The binder covered a patch of a Bacillus regulatory protein formed by two helical stretches and the loops beside them. One stretch offered mostly small or polar side chains, the other displayed a phenylalanine and a tryptophan, and a loop added a tyrosine.

Target sequence: MSFSHFEKQKAKLFSGVSTVTSNQNEATEKGKIPSMWSLYRERFPHKERQDMKRDTIALYSDYESEEYGAYTFSIGTFADQHEKAANVISLPASEYAVFVSRRGRIEEVVFETWQEIWTWAEKNLRTYTGDYEVYGEQAVNPENAQVAIYIAVDRKK

The starting design, a 67-residue minibinder, met this surface with its first and third helices: MPPHEAFGRMMLKYLAKEVEKKYPDDPEAREVVRRAREMARRMERGEEVDMKEVARLIREMFEILRR

Modelled complex:
């Protein structure tokens, strides 16, 4: 079970590169997510890990219809204090259900974790206000990685 | 199997379960589930499949789940 805990977070700013896609599109040769990762790696090889000590964030936002429709996929970093970045996305204050993948090949463990999220017993709590994957030190080796996925939720009393 | 085909097969299996759970007695939904599962089985056997048809089945199931 990849579910770890609930965590409250303040509003934050995200900056990075973005594209619009859907899971239907990602099941075809025209899927955009792999090329977005290639583009990001070309622009930001590894200096961001050394100089800024920031995790790489893959953000899912602007959901048209939950996981069934279009959404914006972005790769970048959170930037609370760097307000002058281009392509800023605002995430509202939110509680998150945090899922931590098993260790393994990065593409496999991330997809397996999403399958658990989509079938999660409390998935009705999801707000779709912005969900993200955190690629930190545990994700440096793509053949032996562990990734945390943060799912926006509302646990009203 | 290419990455997008692996993703497509997994989506067919996942969505078929969700449609069946949400609409167990809807004949149209049941027919889409049957087609999706047949397609996934062909892909698992290594048969060459039309990925446009796979994408179409995925869209049909997403449309059902949006209701």
């Amino acid at each position: 079970m990849s579910f770890s805990h609930f965590e409250k977070q303040k509003a934050k700013l995200f900056s990075g590169v973005s594209t619009v896609t859907s899971n239907q599109n990602e099941a075809t040769e025209k899927g955009k997510i792999p090329s977005m990762w290639s583009l990001y790696r070309e622009r930001f090889p590894h200096k961001e890990r050394q100089d800024m000590k920031r995790d790489t964030i893959a953000l899912y936002s602007d959901y048209e219809s939950e996981e069934y429709g279009a959404y914006t996929f972005s790769i970048g970093t959170f930037a609370d204090q760097h307000e002058k970045a281009a392509n800023v996305i605002s995430l509202p204050a939110s509680e998150y259900a945090v899922f931590v993948s098993r260790r393994g090949r990065i593409e496999e463990v991330v997809f397996e974790t999403w399958q658990e999220i989509w079938t999660w017993a409390e998935k009705n709590l999801r707000t779709y206000t912005g969900d993200y994957e955190v690629y930190g030190e545990q994700a440096v080796n793509p053949e032996n990685a562990q990734v945390a996925i943060y799912i926006a939720v509302d646990r009203k009393k | 199997m290419p990455p997008h085909e692996a993703f497509g097969r997994m989506m067919l299996k996942y969505l078929a379960k969700e449609v069946e759970k949400k609409y167990p007695d809807d004949p149209e939904a049941r027919e889409v589930v049957r087609r999706a599962r047949e397609m996934a089985r062909r892909m698992e056997r290594g048969e060459e499949v039309d990925m446009k048809e796979v994408a179409r089945l995925i869209r049909e199931m997403f449309e059902i789940l949006r209701r």

All structures and binding effects described here were predicted by computation, and none is an experimental finding.

## Variant 1: Tyr14 to Leu

Tyr14, in the binder's first helix, lay against the target's Trp118 and Thr119. Given Leu here, the binder was predicted to bind no differently, and the starting design was retained. Leu14 touched only Trp118, which suggested that a smaller nonpolar group could supply about as much as tyrosine had.

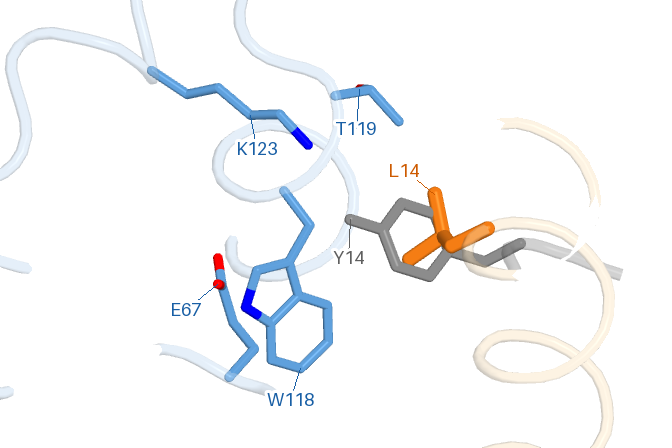
Tyr14 to Leu, with the old side chain gray, the new one orange, and target residues Glu67, Trp118, Thr119 and Lys123 blue. Each close-up shows one of several predicted models, with close polar atoms joined by dashes; the text goes by what most predictions agree on, which may be fewer bonds.

## Variant 2: Met10 to Lys and Glu18 to Met

In the first helix, Met10 rested on the target's Phe111, and Glu18 formed a salt bridge with the target's Lys123. Carrying both mutations, the binder was expected to attach about as firmly as before, and the pair was set aside. It could not be placed reliably on the target, so contacts offered no explanation.

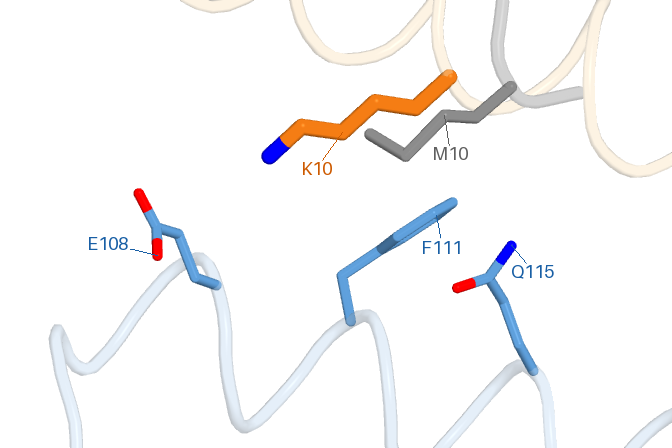
Met10 to Lys, with target residues Glu108, Phe111 and Gln115.

## Variant 3: Ile58 to Trp

Ile58, in the binder's third helix, packed against the target's Gln24. Introducing Trp impaired predicted binding, and Ile stayed. The modelled pose was uncertain, although the bulky indole may have been hard to fit where isoleucine already reached the target.

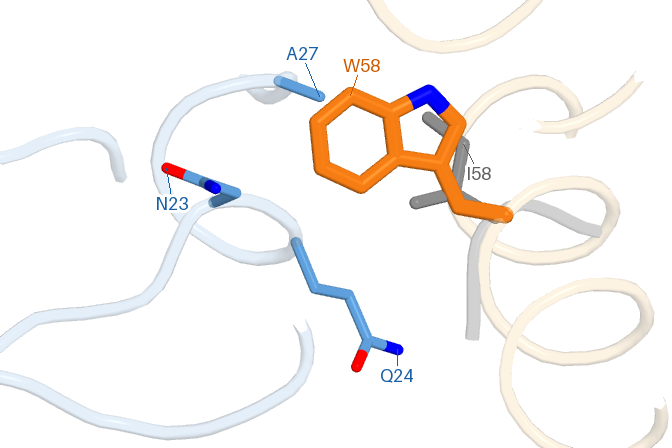
Ile58 to Trp, with target residues Asn23, Gln24 and Ala27.

## Variant 4: Tyr14 to Phe

This mutation removed the hydroxyl from the binder ring that lay on the target's Trp118 and Thr119. The variant behaved in the model as an improved binder and became the best design so far. Phe14 kept those partners and also reached the target's Gln115. Without a hydroxyl to accommodate, the ring may have settled more closely against the target helix.

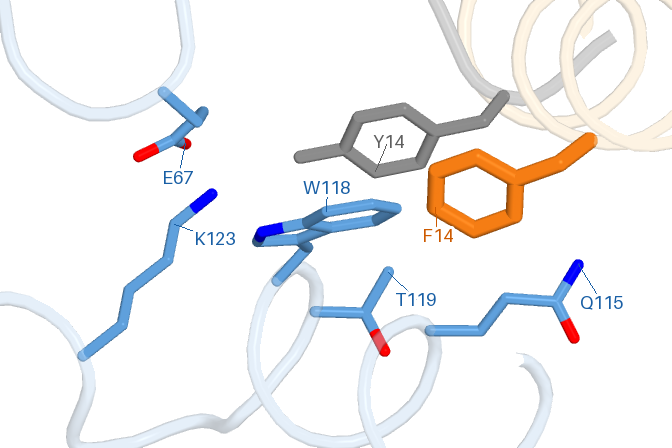
Tyr14 to Phe, with target residues including Gln115, Trp118 and Thr119.

## Variant 5: Met10 to Lys

The binder's Met10, which touched the target's Phe111, was now replaced on its own. The change appeared to help predicted binding greatly, and Lys10 joined Phe14 in the best design so far.

Lys10 still lay on Phe111, so the contacts did not explain the gain. Lysine can lay its carbon chain on a ring while keeping its charge in water, and that charge may have suited the target's nearby Glu107 and Glu108. Any benefit seemed to depend on context, since none emerged alongside Tyr14 and Met18 in variant 2.

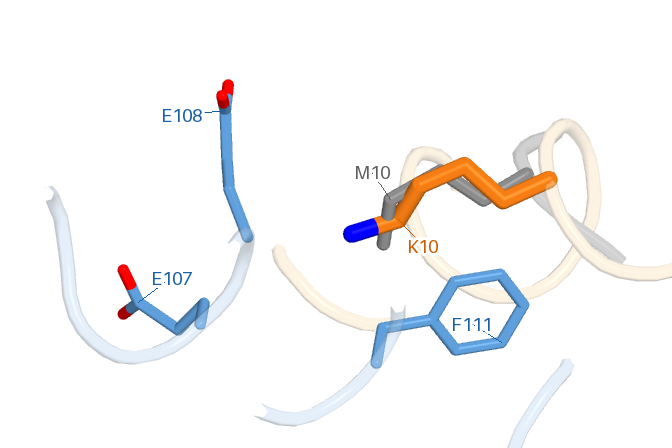
Met10 to Lys, with target residues Glu107, Glu108 and Phe111.

## Variant 6: Ala6 to Pro and Met51 to Ile

Ala6, in the first helix, had no lasting contact with the target, while Met51, in the third, grazed the target's Ala27, Thr28 and Glu29. Given both mutations, the binder was predicted to bind far worse, and neither was kept. Ile51 packed against Thr28, Pro6 found no partner, and the binder's His4 lost contact with Ala27. Proline lacks the backbone hydrogen that a helix needs and may have distorted the first helix, but neither mutation was tested alone.

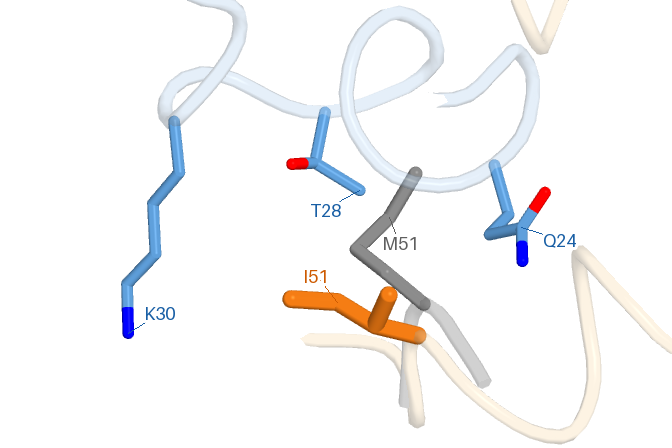
Met51 to Ile, with the old binder laid onto the new pose beside target residues Gln24, Thr28 and Lys30.

## Variant 7: Phe14 to Ile

The binder's Phe14 spanned the target's Gln115, Trp118 and Thr119. Carrying Ile instead, the binder was expected to attach far less firmly, so Phe remained. Ile14 kept Gln115 and Trp118 but exchanged Thr119 for the target's Phe111. Since leucine had only matched tyrosine, nonpolar character alone seemed insufficient, and a flat, unsubstituted ring probably fitted best.

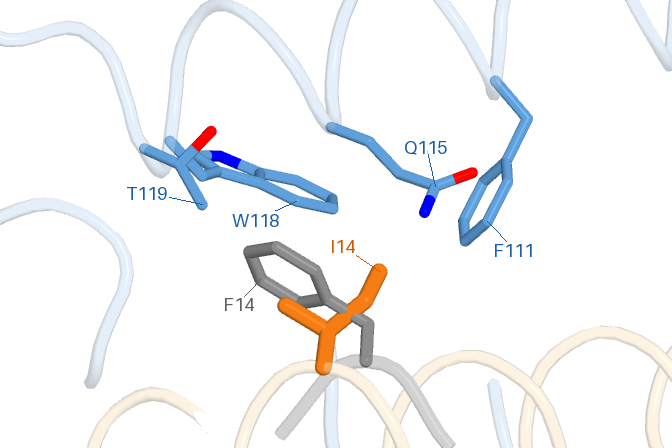
Phe14 to Ile, with target residues Phe111, Gln115, Trp118 and Thr119.

## Variant 8: Glu18 to Gln

In the best design so far, Glu18 leaned on the target's Thr119 and no longer showed its original salt bridge. The Gln variant behaved as an equivalent binder in the model and was not adopted. Gln18 only brushed Thr119, suggesting that neither the charge nor this contact contributed much.

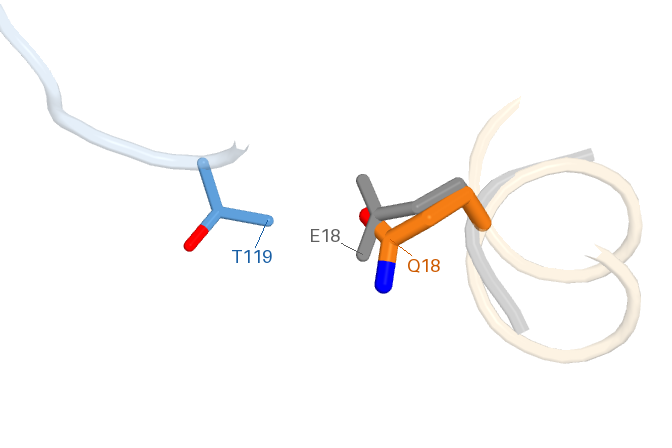
Glu18 to Gln, with target residue Thr119.

## Variant 9: Phe62 to Ser

Phe62, in the binder's third helix, sat against the target's Asn23, Gln24 and Tyr68. The change to Ser appeared to hurt predicted binding severely and was discarded. Ser62 reached only Tyr68, and so small and polar a side chain probably left bare much of the surface that the ring had covered.

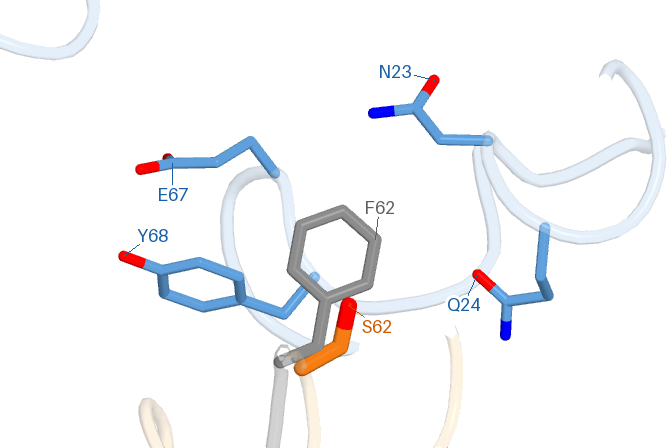
Phe62 to Ser, with target residues Asn23, Gln24, Glu67 and Tyr68.

## Variant 10: Lys17 to Asp and Phe62 to Leu

Lys17, in the first helix, had no regular partner, while Phe62 covered the target's Asn23, Gln24 and Tyr68. Given this pair, the binder was predicted to bind about equally well, and the design stayed unchanged. Asp17 remained out of contact, and Leu62 touched only Tyr68, as serine had. Leucine's greater nonpolar bulk may have made the difference, although a contribution from Asp17 could not be excluded.

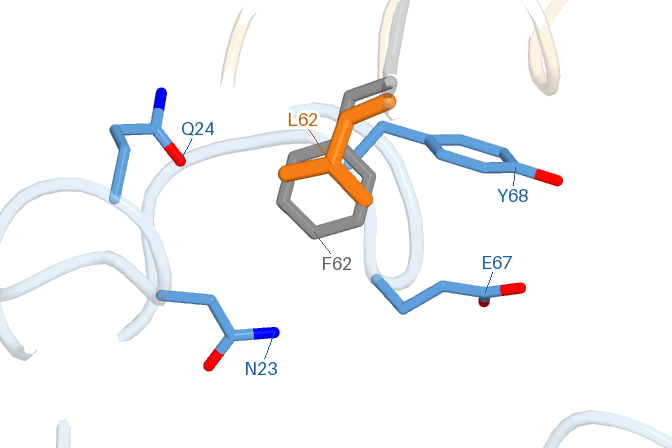
Phe62 to Leu, with target residues Asn23, Gln24, Glu67 and Tyr68.

## Variant 11: Lys21 to Arg and Phe62 to Tyr

Lys21, in the first helix, made no persistent contact, and Phe62 lay on the target's Asn23, Gln24 and Tyr68. Carrying both mutations, the binder was expected to attach more firmly, and both entered the best design so far. Arg21 stayed clear of the target, whereas Tyr62 preserved the ring's packing and added a hydrogen bond to Asn23. That bond was a plausible source of the gain, but the two mutations were never separated.

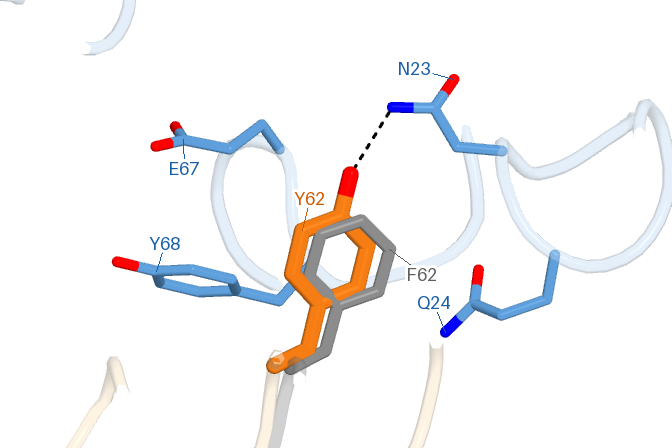
Phe62 to Tyr, with target residues Asn23, Gln24, Glu67 and Tyr68.

## Variant 12: His4 to Lys and Glu18 to Arg

His4, early in the first helix, nestled against the target's Ala27, Thr28 and Glu29, while Glu18 touched the target's Thr119. Introduced together, the mutations impaired predicted binding and were dropped.

Lys4 packed against Glu29 and hydrogen-bonded to its backbone, but gave up Ala27 and Thr28. Arg18 kept Thr119 and approached the like charge of the target's Lys123. Elsewhere, the binder's Met1 and Met51 gained the target's Ile33 and Thr28, respectively. Lost packing or charge repulsion could have outweighed these additions, and this variant alone could not tell them apart.

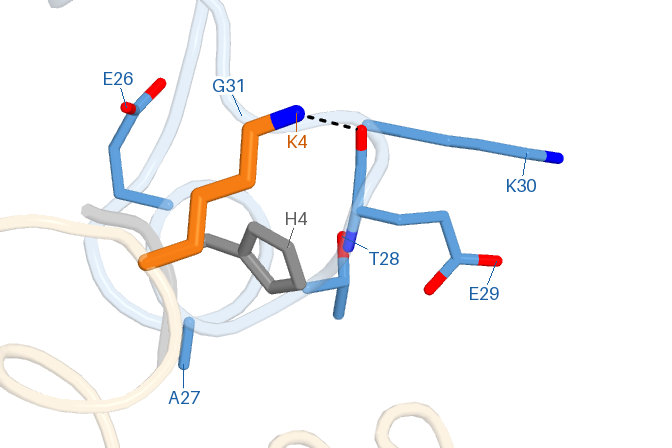
His4 to Lys, with target residues Glu26 through Gly31.

## Variant 13: Glu18 to Arg

The binder's Glu18, beside the target's Thr119, was next mutated alone. In the model, this variant behaved like the best design so far and was not kept. Arg18 retained Thr119 and formed a salt bridge with the target's Glu67, perhaps offset by its closeness to the target's Lys123. The result pointed to Lys4 as the likelier liability in variant 12.

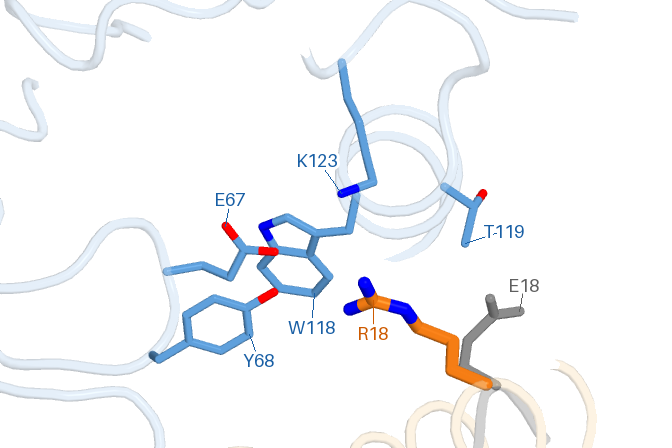
Glu18 to Arg, with target residues including Glu67, Thr119 and Lys123.

## Variant 14: Lys52 to Glu and Ala55 to Gly

In the third helix, Lys52 had no stable partner and Ala55 rested on the target's Gln24. The double change seemed to do little to predicted binding and was left out. Glu52 met the target's Thr28 but came near its negatively charged Glu29, while Gly55 only skimmed Gln24 and Thr28. Small gains and losses may have cancelled.

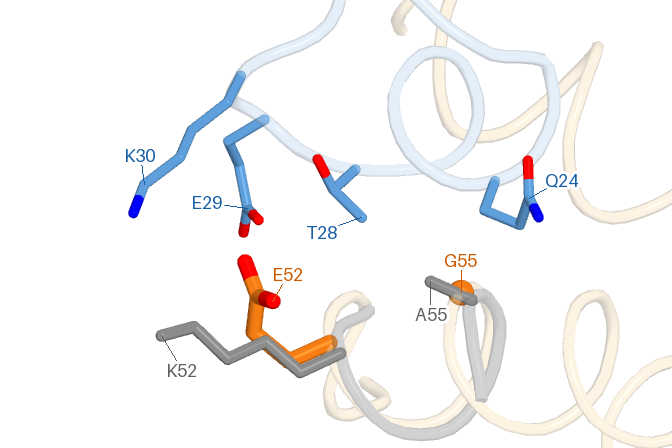
Ala55 to Gly and Lys52 to Glu, with target residues Gln24, Thr28, Glu29 and Lys30.

## Variant 15: Pro2 to Leu

Pro2, in the loop before the binder's first helix, did not consistently touch the target. Given Leu, the binder was predicted to bind much as before, so Pro stayed. Leu2 reached the target's Glu107 and Phe111, and the binder's Met51 settled on the target's Thr28. Packing by a possibly mobile chain end may have been worth little.

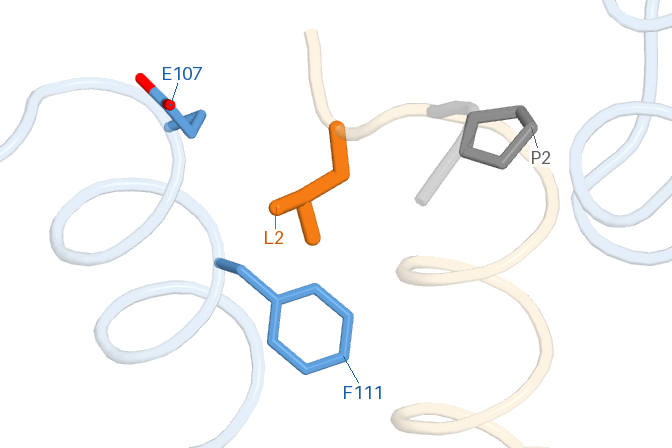
Pro2 to Leu, with the old binder laid onto the new pose beside target residues Glu107 and Phe111.

## Variant 16: Lys52 to Glu

This mutation reversed the charge of the binder's Lys52, which lacked a steady partner. Carrying it alone, the binder was expected to attach with about equal firmness, and Lys was retained. Glu52 made only glancing contact with the target's Thr28, consistent with a peripheral position where either charge could remain in water.

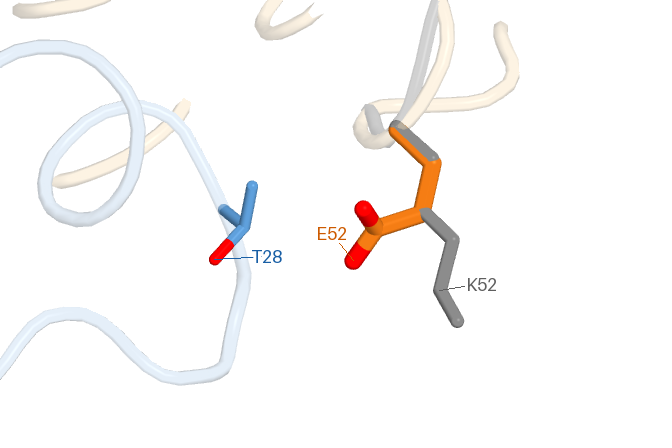
Lys52 to Glu, with target residue Thr28.

## Variant 17: Pro2 to Leu and Lys52 to Glu

Neither Pro2 nor Lys52 of the binder had a lasting hold on the target. Introduced together, their replacements had no clear effect on predicted binding and were not carried forward. Leu2 again met the target's Glu107 and Phe111, and Glu52 grazed its Thr28. The binder's Met51 also gained Thr28, and Met1 reached the target's Trp37 and Tyr135. These additions at the rim apparently brought no net benefit.

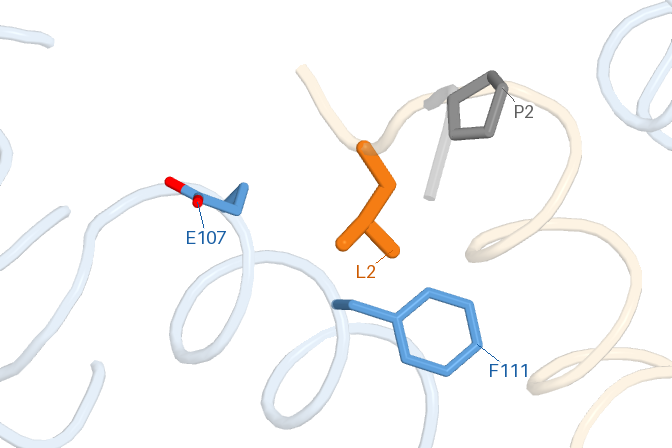
Pro2 to Leu, with the old binder superimposed on the new pose near target residues Glu107 and Phe111.

## Variant 18: Pro2 to Leu and His4 to Lys

The binder's Pro2 had no regular partner, whereas His4 lay along the target's Ala27, Thr28 and Glu29. The variant behaved as a compromised binder in the model and was rejected. Leu2 found the target's Glu107 and Phe111, and the binder's Met51 found Thr28, but Lys4 held only Thr28 and Glu29. Because Leu2 alone had been neutral, Lys4 was again implicated. Both Lys4 variants lacked the Ala27 contact, which histidine's compact ring was probably better shaped to make.

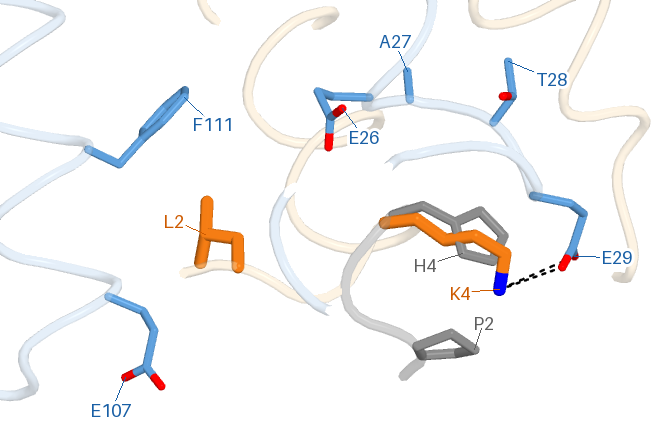
His4 to Lys and Pro2 to Leu, with target residues Glu26 through Glu29, Glu107 and Phe111.

## Variant 19: Pro2 to Leu and Glu18 to Arg

The binder's Pro2 stood largely free, and Glu18 rested on the target's Thr119. Changing both seemed to do little to predicted binding, and neither mutation was adopted. Leu2 packed against the target's Glu107 and Phe111, while Arg18 touched Thr119 near the target's positive Lys123. The binder's Met51 gained the target's Thr28, but its Arg66 lost a hydrogen bond to the target's Ser65. Two individually neutral mutations showed no sign of reinforcing each other.

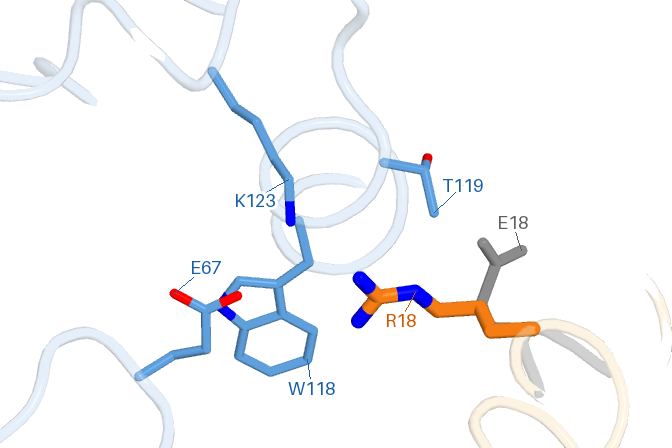
Glu18 to Arg, with target residues Glu67, Trp118, Thr119 and Lys123.

## The resulting design

The best design overall was variant 11, which carried Met10 to Lys, Tyr14 to Phe, Lys21 to Arg and Phe62 to Tyr. It was predicted to bind far better than the starting design, and its interface was modelled with confidence.

Final sequence: MPPHEAFGRKMLKFLAKEVERKYPDDPEAREVVRRAREMARRMERGEEVDMKEVARLIREMYEILRR

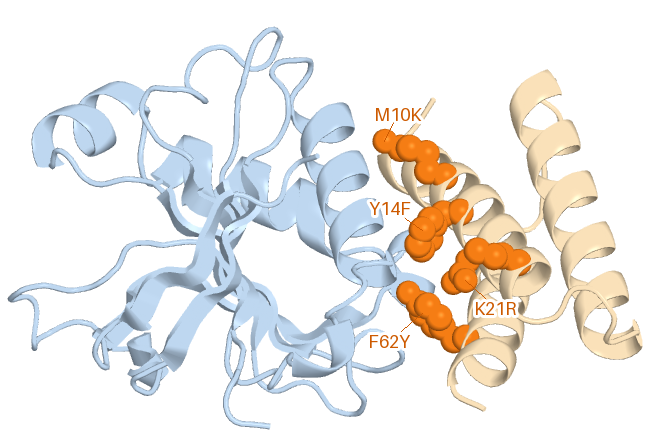
The whole final complex, with the target pale blue, the binder pale orange, and side chains that differ from the start as orange spheres.

## What the predictions favored

Along the binder's first helix, the predictions favored histidine at position 4 against the target's Ala27 to Glu29, and phenylalanine at 14 against the target's Gln115, Trp118 and Thr119. With Phe14 present, lysine was strongly preferred to methionine at 10, beside the target's Phe111. The binder's Phe7 and Met11 also packed around Phe111, but were never varied.

Along the third helix, they favored a large side chain at 62 against the target's Tyr68. Tyrosine, which hydrogen-bonded to the target's Asn23, did best, though only tested together with Arg21. The binder's Ala55 and Ile58 covered the target's Gln24, and Arg66 engaged the target's Ser65 and Tyr68.

The predictions argued against Lys at binder position 4, Ile at 14, Trp at 58, Ser at 62, and the pairing of a helical Pro6 with Ile51. New contacts or charges at 2, 18 and 52 made little difference. In these models, the target rewarded well-fitted side chains in the main interface more than extra contacts around its edge.